# An antibody Fv against an archaeal heavy-metal-associated domain

The target was a heavy-metal-associated domain-containing protein from a Nitrososphaeria archaeon, or possibly one domain of it. The site covered the face of a helix, the loop and strand following it, and the edge of a second helix. All structures and binding effects described here were predicted, and none was measured.

Target sequence: MVEGKARGVFRILNMDCTSCTRAISRTLYKLDGVIDVSFNYISDKIYVEYDPEKVTMDDIKKAVKKIGFKIIEF

Starting Fv: VH: EVQLVESGGGLVQPGGSLRLSCAASGFTSKIKFLHWVRQAPGKGLEWVAYINTNGDLTYYADSVKGRFTISADTSKNTAYLQMNSLRAEDTAVYYCARELLAGSSLLDYFDYWGQGTLVTVSS VL: DIQMTQSPSSLSASVGDRVTITCRASQSIGNNLAWYQQKPGKAPKLLIYSASTLQSGVPSRFSGSRSGTDFTLTISSLQPEDFATYYCQQEDYYGATTFGQGTKVEIK

This is the structural model for those sequences.
């Protein structure tokens, strides 16, 4: 674990549009403590680097659910 | 306190290029996105593009896709709008604006705007 | 795309009048609507966000409301400094933003 940083890996279950990764990434970058968001288009996985003192895995999941996506921890 | 200053506007011929800058000062960790919004003389507001402060997430209005490129230099707290293949209908005052950080809201409202910079596209 | 239809395009009013401006969204946007005031030669100023929440420093004579996809900005008693152009604005979750066409409020 990198000091002051944590990583979460998630899968998005209802990815059905080419612009969905933009909406999800935008939503996550609005959270204080999210450092980096990257996406594997083949596996529909999201990799989130974050400051665990500012944001939690549950906060990340809640934000994505609010905009209508189903998300699970990997 | 946040301050946004646009620069780089001027007169350019159709088909030409111009690069606008939006310099932010008083920046806090709460500024996540910067937007460009333009206003043609005597007309309404038209959203143009946004970029996040990391520079890796961008989005464009259909009217400018393929012609305009937004970028950022986080070390300078500055966003840029590279405008290529300019047309007469791109003539406008270009504002940069920041997103409002409103509690639990995840949707944008622009609580702070720069003074604007004028771009005139004329032969 | 979401279309915002703002009405009227202009109106004339006297100081003290109650002024009402309407925006209609082409589809449901929940409370995701803001109102801006713009005076000539100046950048827009945020008045109301989330349909009805007053921005800090904005006088209480301004209010916003929603009925379905119809949104209303009301100025309960128009003051001399309120003669300006007003815009509504929405954003979708993808970050695309749409403004209404604007309503110019002029002195009668």
């Amino acid at each position: 674990m990198v000091e002051g940083k944590a990583r979460g890996v998630f899968r998005i279950l209802n990815m059905d549009c080419t612009s969905c990764t933009r909406a999800i990434s935008r939503t996550l970058y609005k959270l204080d403590g999210v450092i980096d968001v990257s996406f594997n288009y083949i596996s529909d996985k999201i990799y989130v680097e974050y400051d665990p003192e500012k944001v939690t895995m549950d906060d990340i999941k809640k934000a994505v659910k609010k905009i209508g996506f189903k998300i699970i921890e990997f | 306190e946040v301050q946004l200053v646009e620069s780089g506007g001027g007169l350019v011929q159709p088909g030409g290029s111009l690069r606008l800058s939006c310099a932010a000062s008083g920046f806090t960790s709460k500024i996540k996105f910067l937007h460009w919004v333009r206003q043609a003389p005597g007309k309404g507001l038209e959203w143009v593009a946004y970029i996040n402060t990391n520079g890796d997430l961008t989005y464009y209005a259909d009217s400018v896709k393929g012609r305009f490129t937004i970028s950022a230099d986080t070390s300078k707290n500055t966003a840029y709008l590279q405008m290529n293949s300019l047309r007469a209908e791109d003539t406008a005052v270009y504002y940069c604006a920041r997103e409002l950080l409103a509690g639990s809201s995840l949707l944008d409202y622009f609580d702070y705007w720069g003074q604007g910079t004028l771009v005139t596209v004329s032969s | 795309d979401i279309q915002m239809t703002q009405s009227p395009s202009s109106l004339s009013a006297s100081v003290g009048d109650r002024v009402t401006i309407t925006c209609r969204a082409s589809q449901s946007i929940g409370n995701n609507l803001a109102w801006y005031q713009q005076k000539p030669g100046k950048a827009p100023k945020l008045l109301i966000y989330s349909a009805s929440t007053l921005q800090s420093g904005v006088p209480s004579r301004f209010s916003g409301s929603r009925s379905g996809t119809d949104f209303t900005l009301t100025i309960s008693s128009l003051q001399p400094e309120d003669f300006a152009t007003y815009y509504c604005q929405q954003e979708d979750y993808y970050g695309a933003t749409t403004f209404g066409q604007g309503t110019k409020v002029e002195i009668k």

Residues are numbered sequentially along each chain, without an antibody numbering scheme. Each mutant was made from, and compared with, the best design up to that point, called the baseline.

## CDR-L3 and CDR-H2 along the helix

The first mutant combined heavy-chain Y109F with light-chain Y93L. Tyr109 had no steady contact with the target, while Tyr93 rested against target Ile67. Predicted affinity rose sharply, and both edits entered the baseline.

Leu93 touched target Ala23 as well as Ile67, and its backbone hydrogen-bonded to target Arg22, as did heavy-chain Tyr50 and the backbone of light-chain Tyr94. The smaller side chain may have let CDR-L3 settle closer to the helix, although neither edit was tested alone.

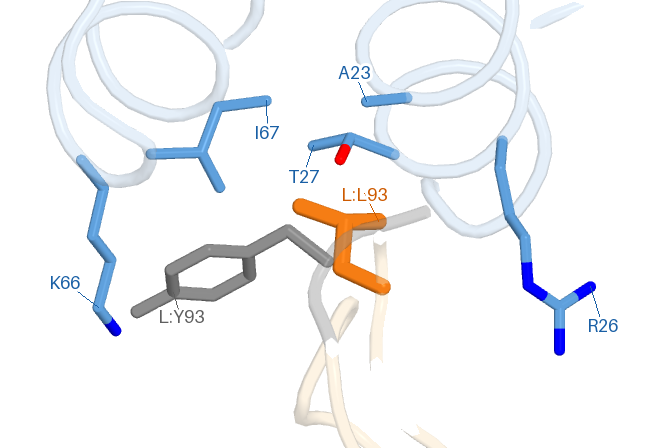
Light-chain Y93L near target Ala23, Arg26, Thr27, Lys66 and Ile67, with the old side chain gray, the new one orange and target residues blue. Each close-up shows one of several predicted models, with close polar atoms joined by dashes; a bond that most other predictions lack is treated as absent in the text.

Heavy-chain N54L/Y59S changed two CDR-H2 residues. Asn54 had grazed target Tyr29, Ile35 and Asp36, and Tyr59 had lain against target Arg22. Predicted affinity fell steeply, and the edits were dropped. The complex could not be modelled reliably. Serine may have been too small to cover the arginine, or leucine may have suited its partly polar surroundings poorly.

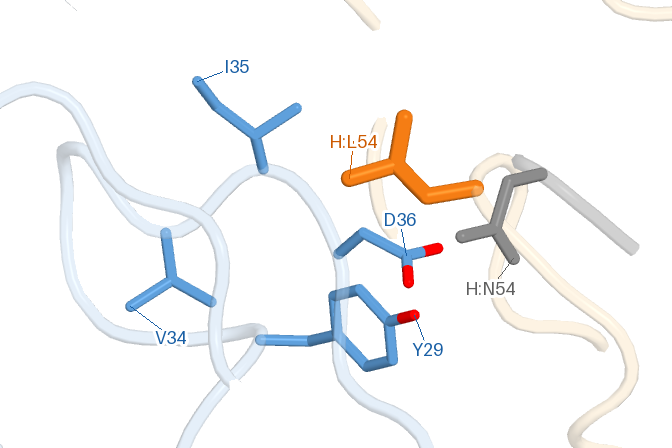
Heavy-chain N54L with target Tyr29, Val34, Ile35 and Asp36.

Next came heavy-chain D56Y/S105R. Asp56 had hydrogen-bonded to target Tyr29 but sat near the like charge of target Asp36, and Ser105 had only brushed target Lys30. This pair raised predicted affinity and was carried forward.

Tyr56 lay against Ser38 and Phe39 on the target strand, and Arg105 ran along target Lys30, Leu31 and Asp32. Heavy-chain Lys32 and Asn54 gained hydrogen bonds to the backbone of target Ile35 and Val37, respectively, while Tyr50 lost its bond to Arg22. Relief of charge repulsion and broader packing could both have helped, and the two edits shared the credit.

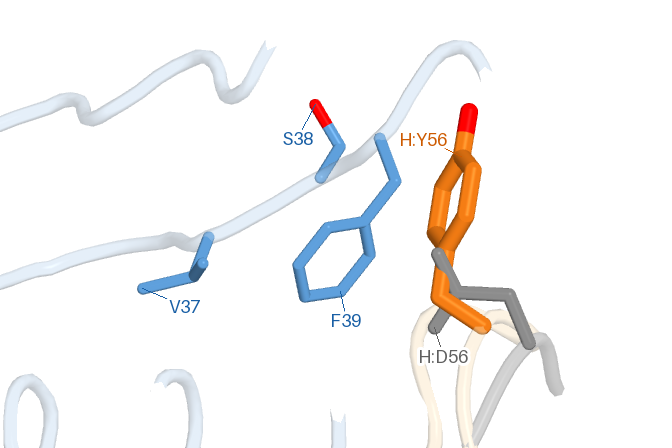
Heavy-chain D56Y beside target Val37, Ser38 and Phe39.

## The end of the helix and the adjoining loop

Heavy-chain F33S/L106E altered the middle of the interface. Phe33 had contacted target Arg26 and Tyr29. Leu106 had leaned on target Tyr29 and Lys30, sharing a main-chain hydrogen bond with Tyr29. A large fall in predicted affinity followed, and the baseline stayed. No dependable binding geometry emerged, plausibly because two hydrophobic neighbours of Tyr29 had become polar at once.

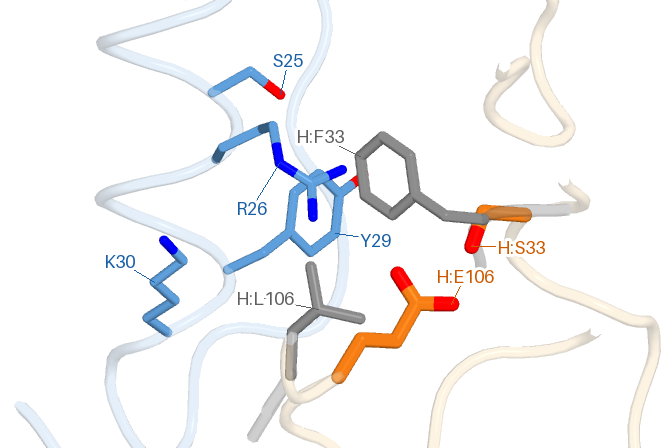
Heavy-chain F33S/L106E with target Ser25, Arg26, Tyr29 and Lys30.

Heavy-chain D108S was paired with light-chain G95Y. Asp108 had formed salt bridges with target Arg26 and Lys30, whereas Gly95 had scarcely reached Arg26. Predicted affinity dropped far below the baseline, and the Fv could not be placed with confidence. Serine lacks the charge those bridges need, and tyrosine may have crowded CDR-L3, so either edit could have been responsible.

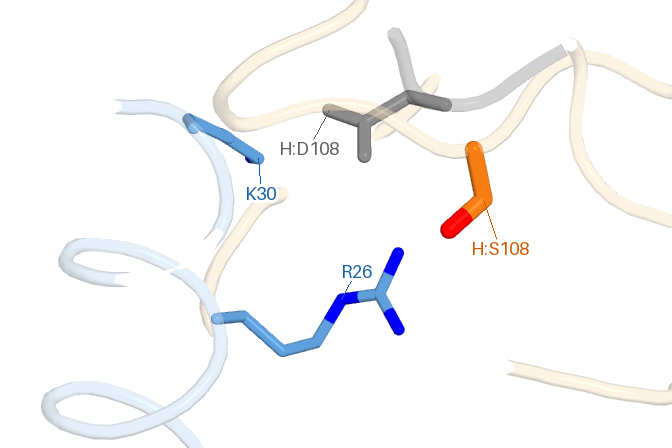
Heavy-chain D108S facing target Arg26 and Lys30.

The single edit heavy-chain S104G replaced a serine that had hydrogen-bonded to the backbone of target Gly33. Predicted affinity fell, and serine was retained. Gly104 made only glancing contact with target Leu31 and Asp32, and heavy-chain Asn54 lost its hydrogen bonds to target Tyr29 and Val37. The hydroxyl probably tethered CDR-H3 to the target loop and helped position the neighbouring CDR-H2.

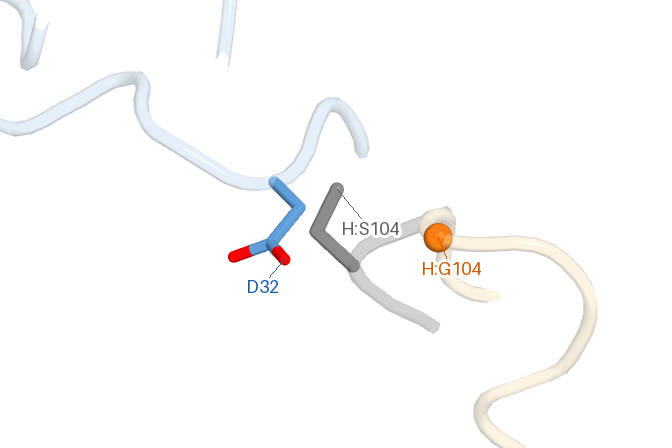
Heavy-chain S104G near target Asp32.

Heavy-chain F33G/Y50L exchanged two aromatic residues that had both pressed against target Arg26, with Phe33 also meeting Tyr29. The mutant lost much of its predicted affinity and was set aside without a trustworthy model of the complex. Aromatic rings offer arginine a flat, electron-rich surface that glycine and leucine cannot, which may explain the loss.

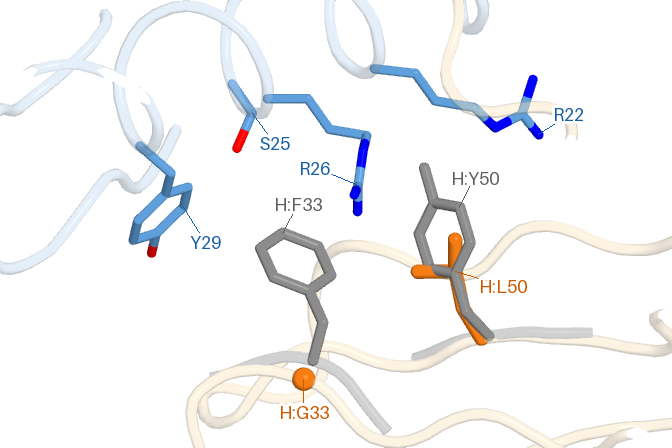
Heavy-chain F33G/Y50L with target Arg22, Ser25, Arg26 and Tyr29.

In heavy-chain S104P/D108A, the edits fell on the serine bonded to target Gly33 and the aspartate bridging target Arg26 and Lys30. Predicted affinity fell heavily, leaving the baseline unchanged. The new contacts could not be established. Neither replacement has a polar side chain, so both interactions were probably lost, and proline may also have distorted CDR-H3.

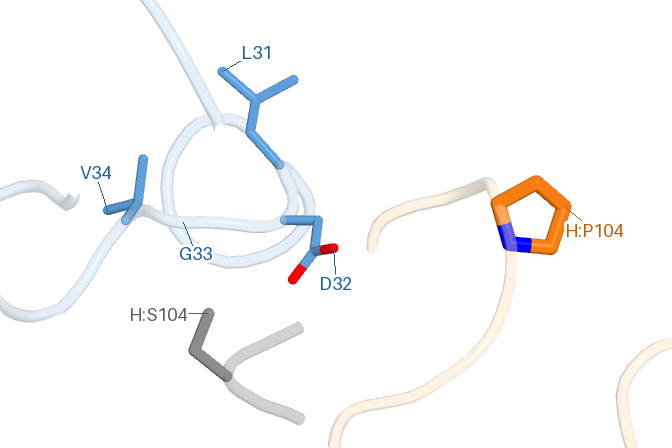
Heavy-chain S104P beside target Leu31, Asp32, Gly33 and Val34.

## The start of the helix and the strand

Heavy-chain L57S came together with light-chain Y94N. Leu57 had nestled among target Thr21, Arg22, Ser25 and Phe39, and Tyr94 had covered target Ser19, Arg22 and Ala23. The result was a steep fall in predicted affinity, and neither edit was kept. The binding geometry was uncertain, but two smaller, polar side chains would be expected to bury less of the surface around Arg22.

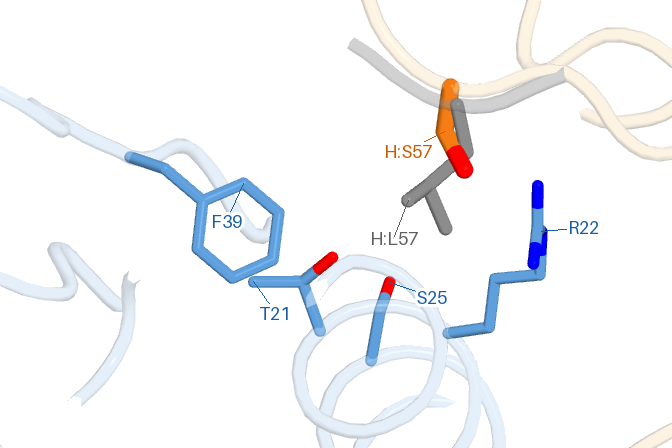
Heavy-chain L57S among target Thr21, Arg22, Ser25 and Phe39.

Heavy-chain Y56G changed only the tyrosine lying on target Ser38 and Phe39. Predicted affinity fell sharply, so Tyr56 stayed. Although no reliable complex was obtained, this edit isolated the importance of the position. The ring's contact with the strand was the likeliest loss, and glycine may also have loosened CDR-H2.

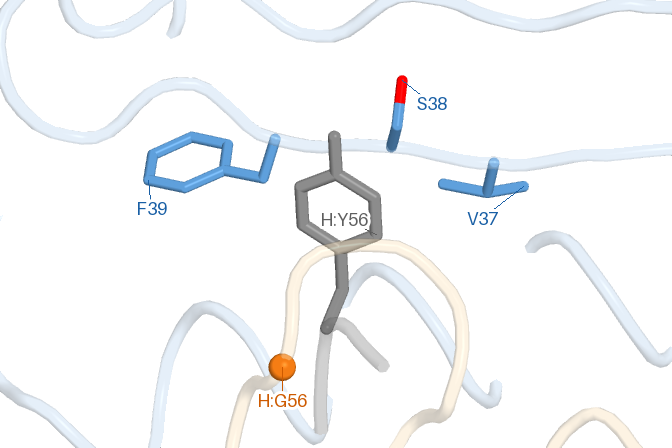
Heavy-chain Y56G beside target Val37, Ser38 and Phe39.

## The acidic residues around target Arg26

Light-chain E91T replaced a glutamate that had formed a salt bridge with target Arg26. Predicted affinity rose, and this mutant became the baseline.

Thr91 hardly contacted Arg26, and heavy-chain Asn52 gained a contact with target Tyr29. These changes did not clearly explain the rise. Since heavy-chain Glu99 and Asp108 also paired with Arg26, another acid may have cost more in repulsion and lost hydration than it returned.

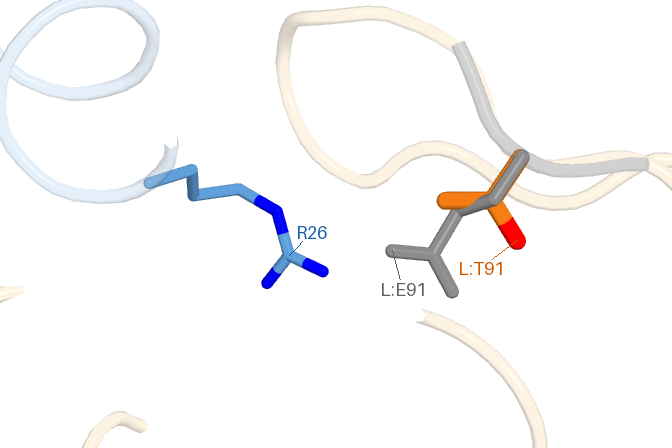
Light-chain E91T next to target Arg26.

Heavy-chain D108L put a similarly shaped, uncharged side chain in place of the aspartate paired with target Arg26 and Lys30. Predicted affinity fell a long way, and the edit was discarded.

Leu108 still touched Arg26 but could form neither salt bridge. Heavy-chain Phe33 lost its contact with Arg26, while heavy-chain Tyr59 gained interactions with target Thr18, Thr21 and Arg22, suggesting that the Fv had shifted. The charge at position 108 appeared to anchor the interface, consistent with the earlier mutants carrying serine or alanine there.

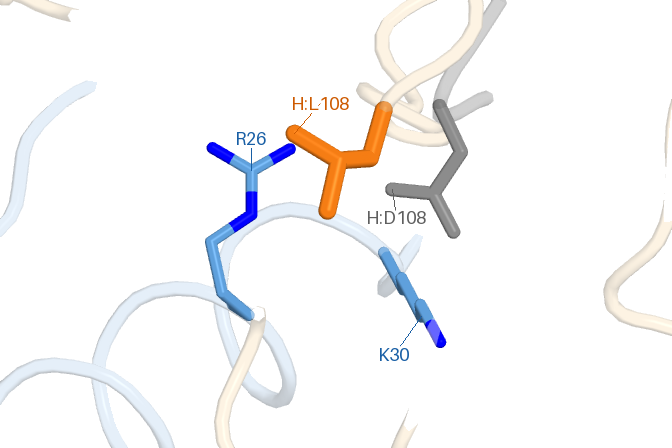
Heavy-chain D108L facing target Arg26 and Lys30.

## The flanks of the helix

Another mutant joined heavy-chain N52R to light-chain Y94A. Asn52 had sat against target Tyr29, and Tyr94 across target Ser19, Arg22 and Ala23. There was a large drop in predicted affinity, and the baseline held. Modelling gave no convincing placement of the Fv. Arginine may have been too bulky beside Tyr29, and alanine probably left the start of the helix uncovered.

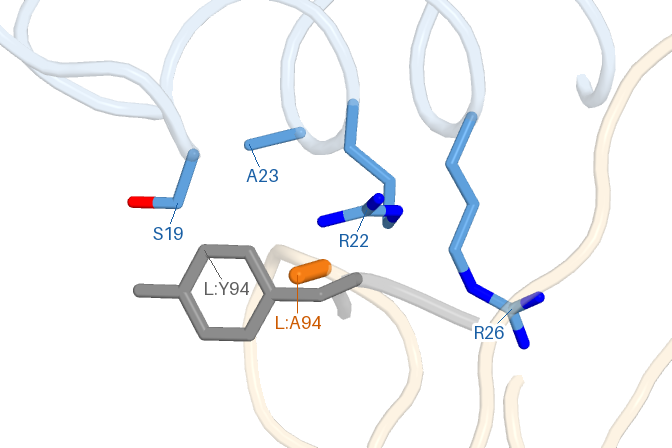
Light-chain Y94A with target Ser19, Arg22, Ala23 and Arg26.

Heavy-chain R105V/L106F edited adjacent CDR-H3 residues. Arg105 had hydrogen-bonded to the backbone of target Lys30 and lain along Lys30 and Asp32. Leu106 had contacted target Tyr29 and Lys30, with a main-chain bond to Tyr29. Predicted affinity declined steeply, and the pair was not adopted.

Val105 only skimmed target Lys30 and Leu31. Phe106 met Lys30 and Asp32, its main-chain bond moving to Lys30, and heavy-chain Asn54 lost its bonds to target Asp36 and Val37. CDR-H3 seemed to have slid along the target at the expense of the strand contacts.

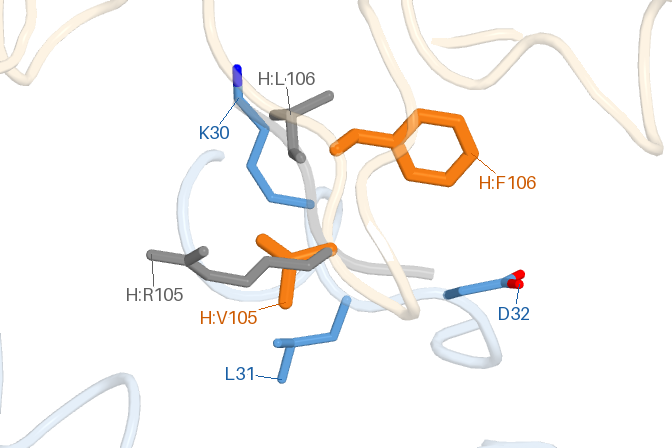
Heavy-chain R105V/L106F with target Lys30, Leu31 and Asp32.

Heavy-chain Y56F was combined with light-chain G95N. Tyr56 had rested on target Ser38 and Phe39, and Gly95 had been just within reach of target Arg26. Predicted affinity fell far short of the baseline, which was retained.

Phe56 kept Ser38 and made a backbone hydrogen bond to target Tyr41, but no longer covered Phe39. Asn95 brushed target Arg22, which lost its contacts with heavy-chain Thr58 and light-chain Tyr94. The missing hydroxyl may have mattered, or a side chain at position 95 may have disturbed the packing around Arg22.

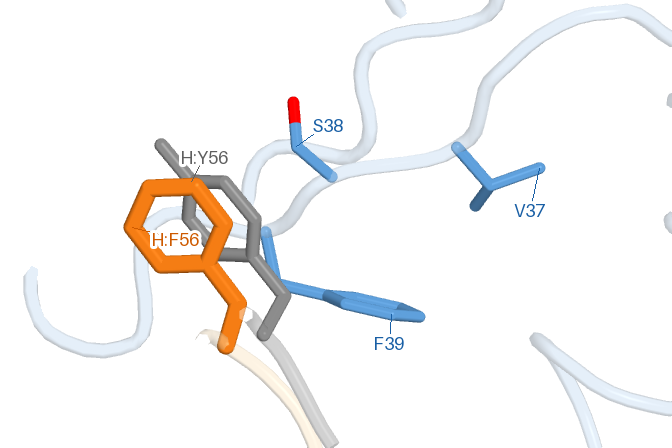
Heavy-chain Y56F beside target Val37, Ser38 and Phe39.

Heavy-chain S104T/L106V introduced two beta-branched residues. Ser104 had hydrogen-bonded to target Asp32 and the backbone of Gly33, while Leu106 had leaned on target Tyr29 and Lys30. Predicted affinity was essentially unchanged, and the baseline stayed.

Thr104 kept the bond to Gly33 and added packing there, but lost the bond to Asp32. Val106 preserved both interactions with Tyr29 while giving up Lys30. Keeping a hydroxyl and an aliphatic side chain apparently sufficed.

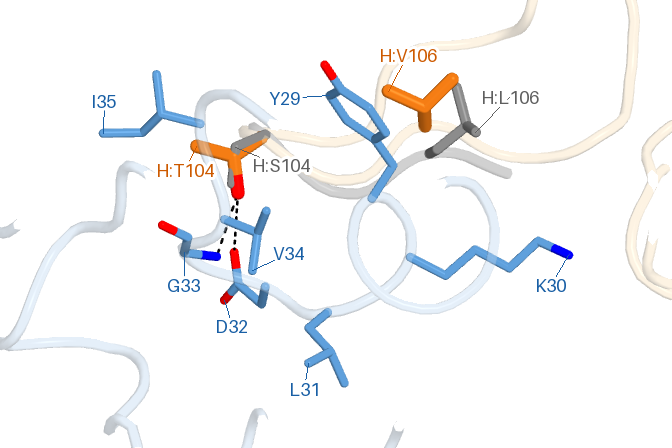
Heavy-chain S104T/L106V along target Tyr29 through Ile35.

## The whole interface

The best design was the light-chain E91T mutant, which carried heavy-chain D56Y/S105R/Y109F and light-chain E91T/Y93L in all. Its predicted affinity was far above that of the starting Fv, and its interface was modelled with moderate confidence.

Final Fv: VH: EVQLVESGGGLVQPGGSLRLSCAASGFTSKIKFLHWVRQAPGKGLEWVAYINTNGYLTYYADSVKGRFTISADTSKNTAYLQMNSLRAEDTAVYYCARELLAGSRLLDFFDYWGQGTLVTVSS VL: DIQMTQSPSSLSASVGDRVTITCRASQSIGNNLAWYQQKPGKAPKLLIYSASTLQSGVPSRFSGSRSGTDFTLTISSLQPEDFATYYCQQTDLYGATTFGQGTKVEIK

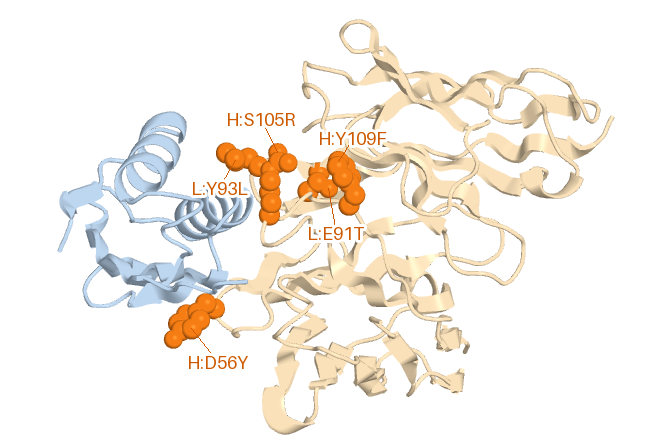
The final complex, with the target pale blue, the binder pale orange and side chains that differ from the start shown as orange spheres.

The predictions favored an acid at heavy-chain position 108, bridging target Arg26 and Lys30, with heavy-chain Glu99 and Phe33 also attending Arg26. Placement of charge seemed to matter more than its amount, since neutral threonine was preferred to glutamate at light-chain position 91. On the target strand they favored heavy-chain Tyr56 over Ser38 and Phe39, and on the loop a small hydroxyl side chain at heavy-chain position 104, reaching the backbone of Gly33. Single edits supported the choices at positions 108, 91, 56 and 104.

Paired edits gave less direct support for polar Asn54, long and basic Arg105 and an aliphatic residue at position 106 in the heavy chain. They also favored covering the helix with heavy-chain Phe33, Tyr50, Leu57 and Tyr59 and light-chain Leu93 and Tyr94. The predictions argued against neutralizing Asp108, trimming Tyr56 or Ser104 to glycine and, more tentatively, putting small polar residues at those helix contacts or enlarging heavy-chain Asn52 or light-chain Gly95.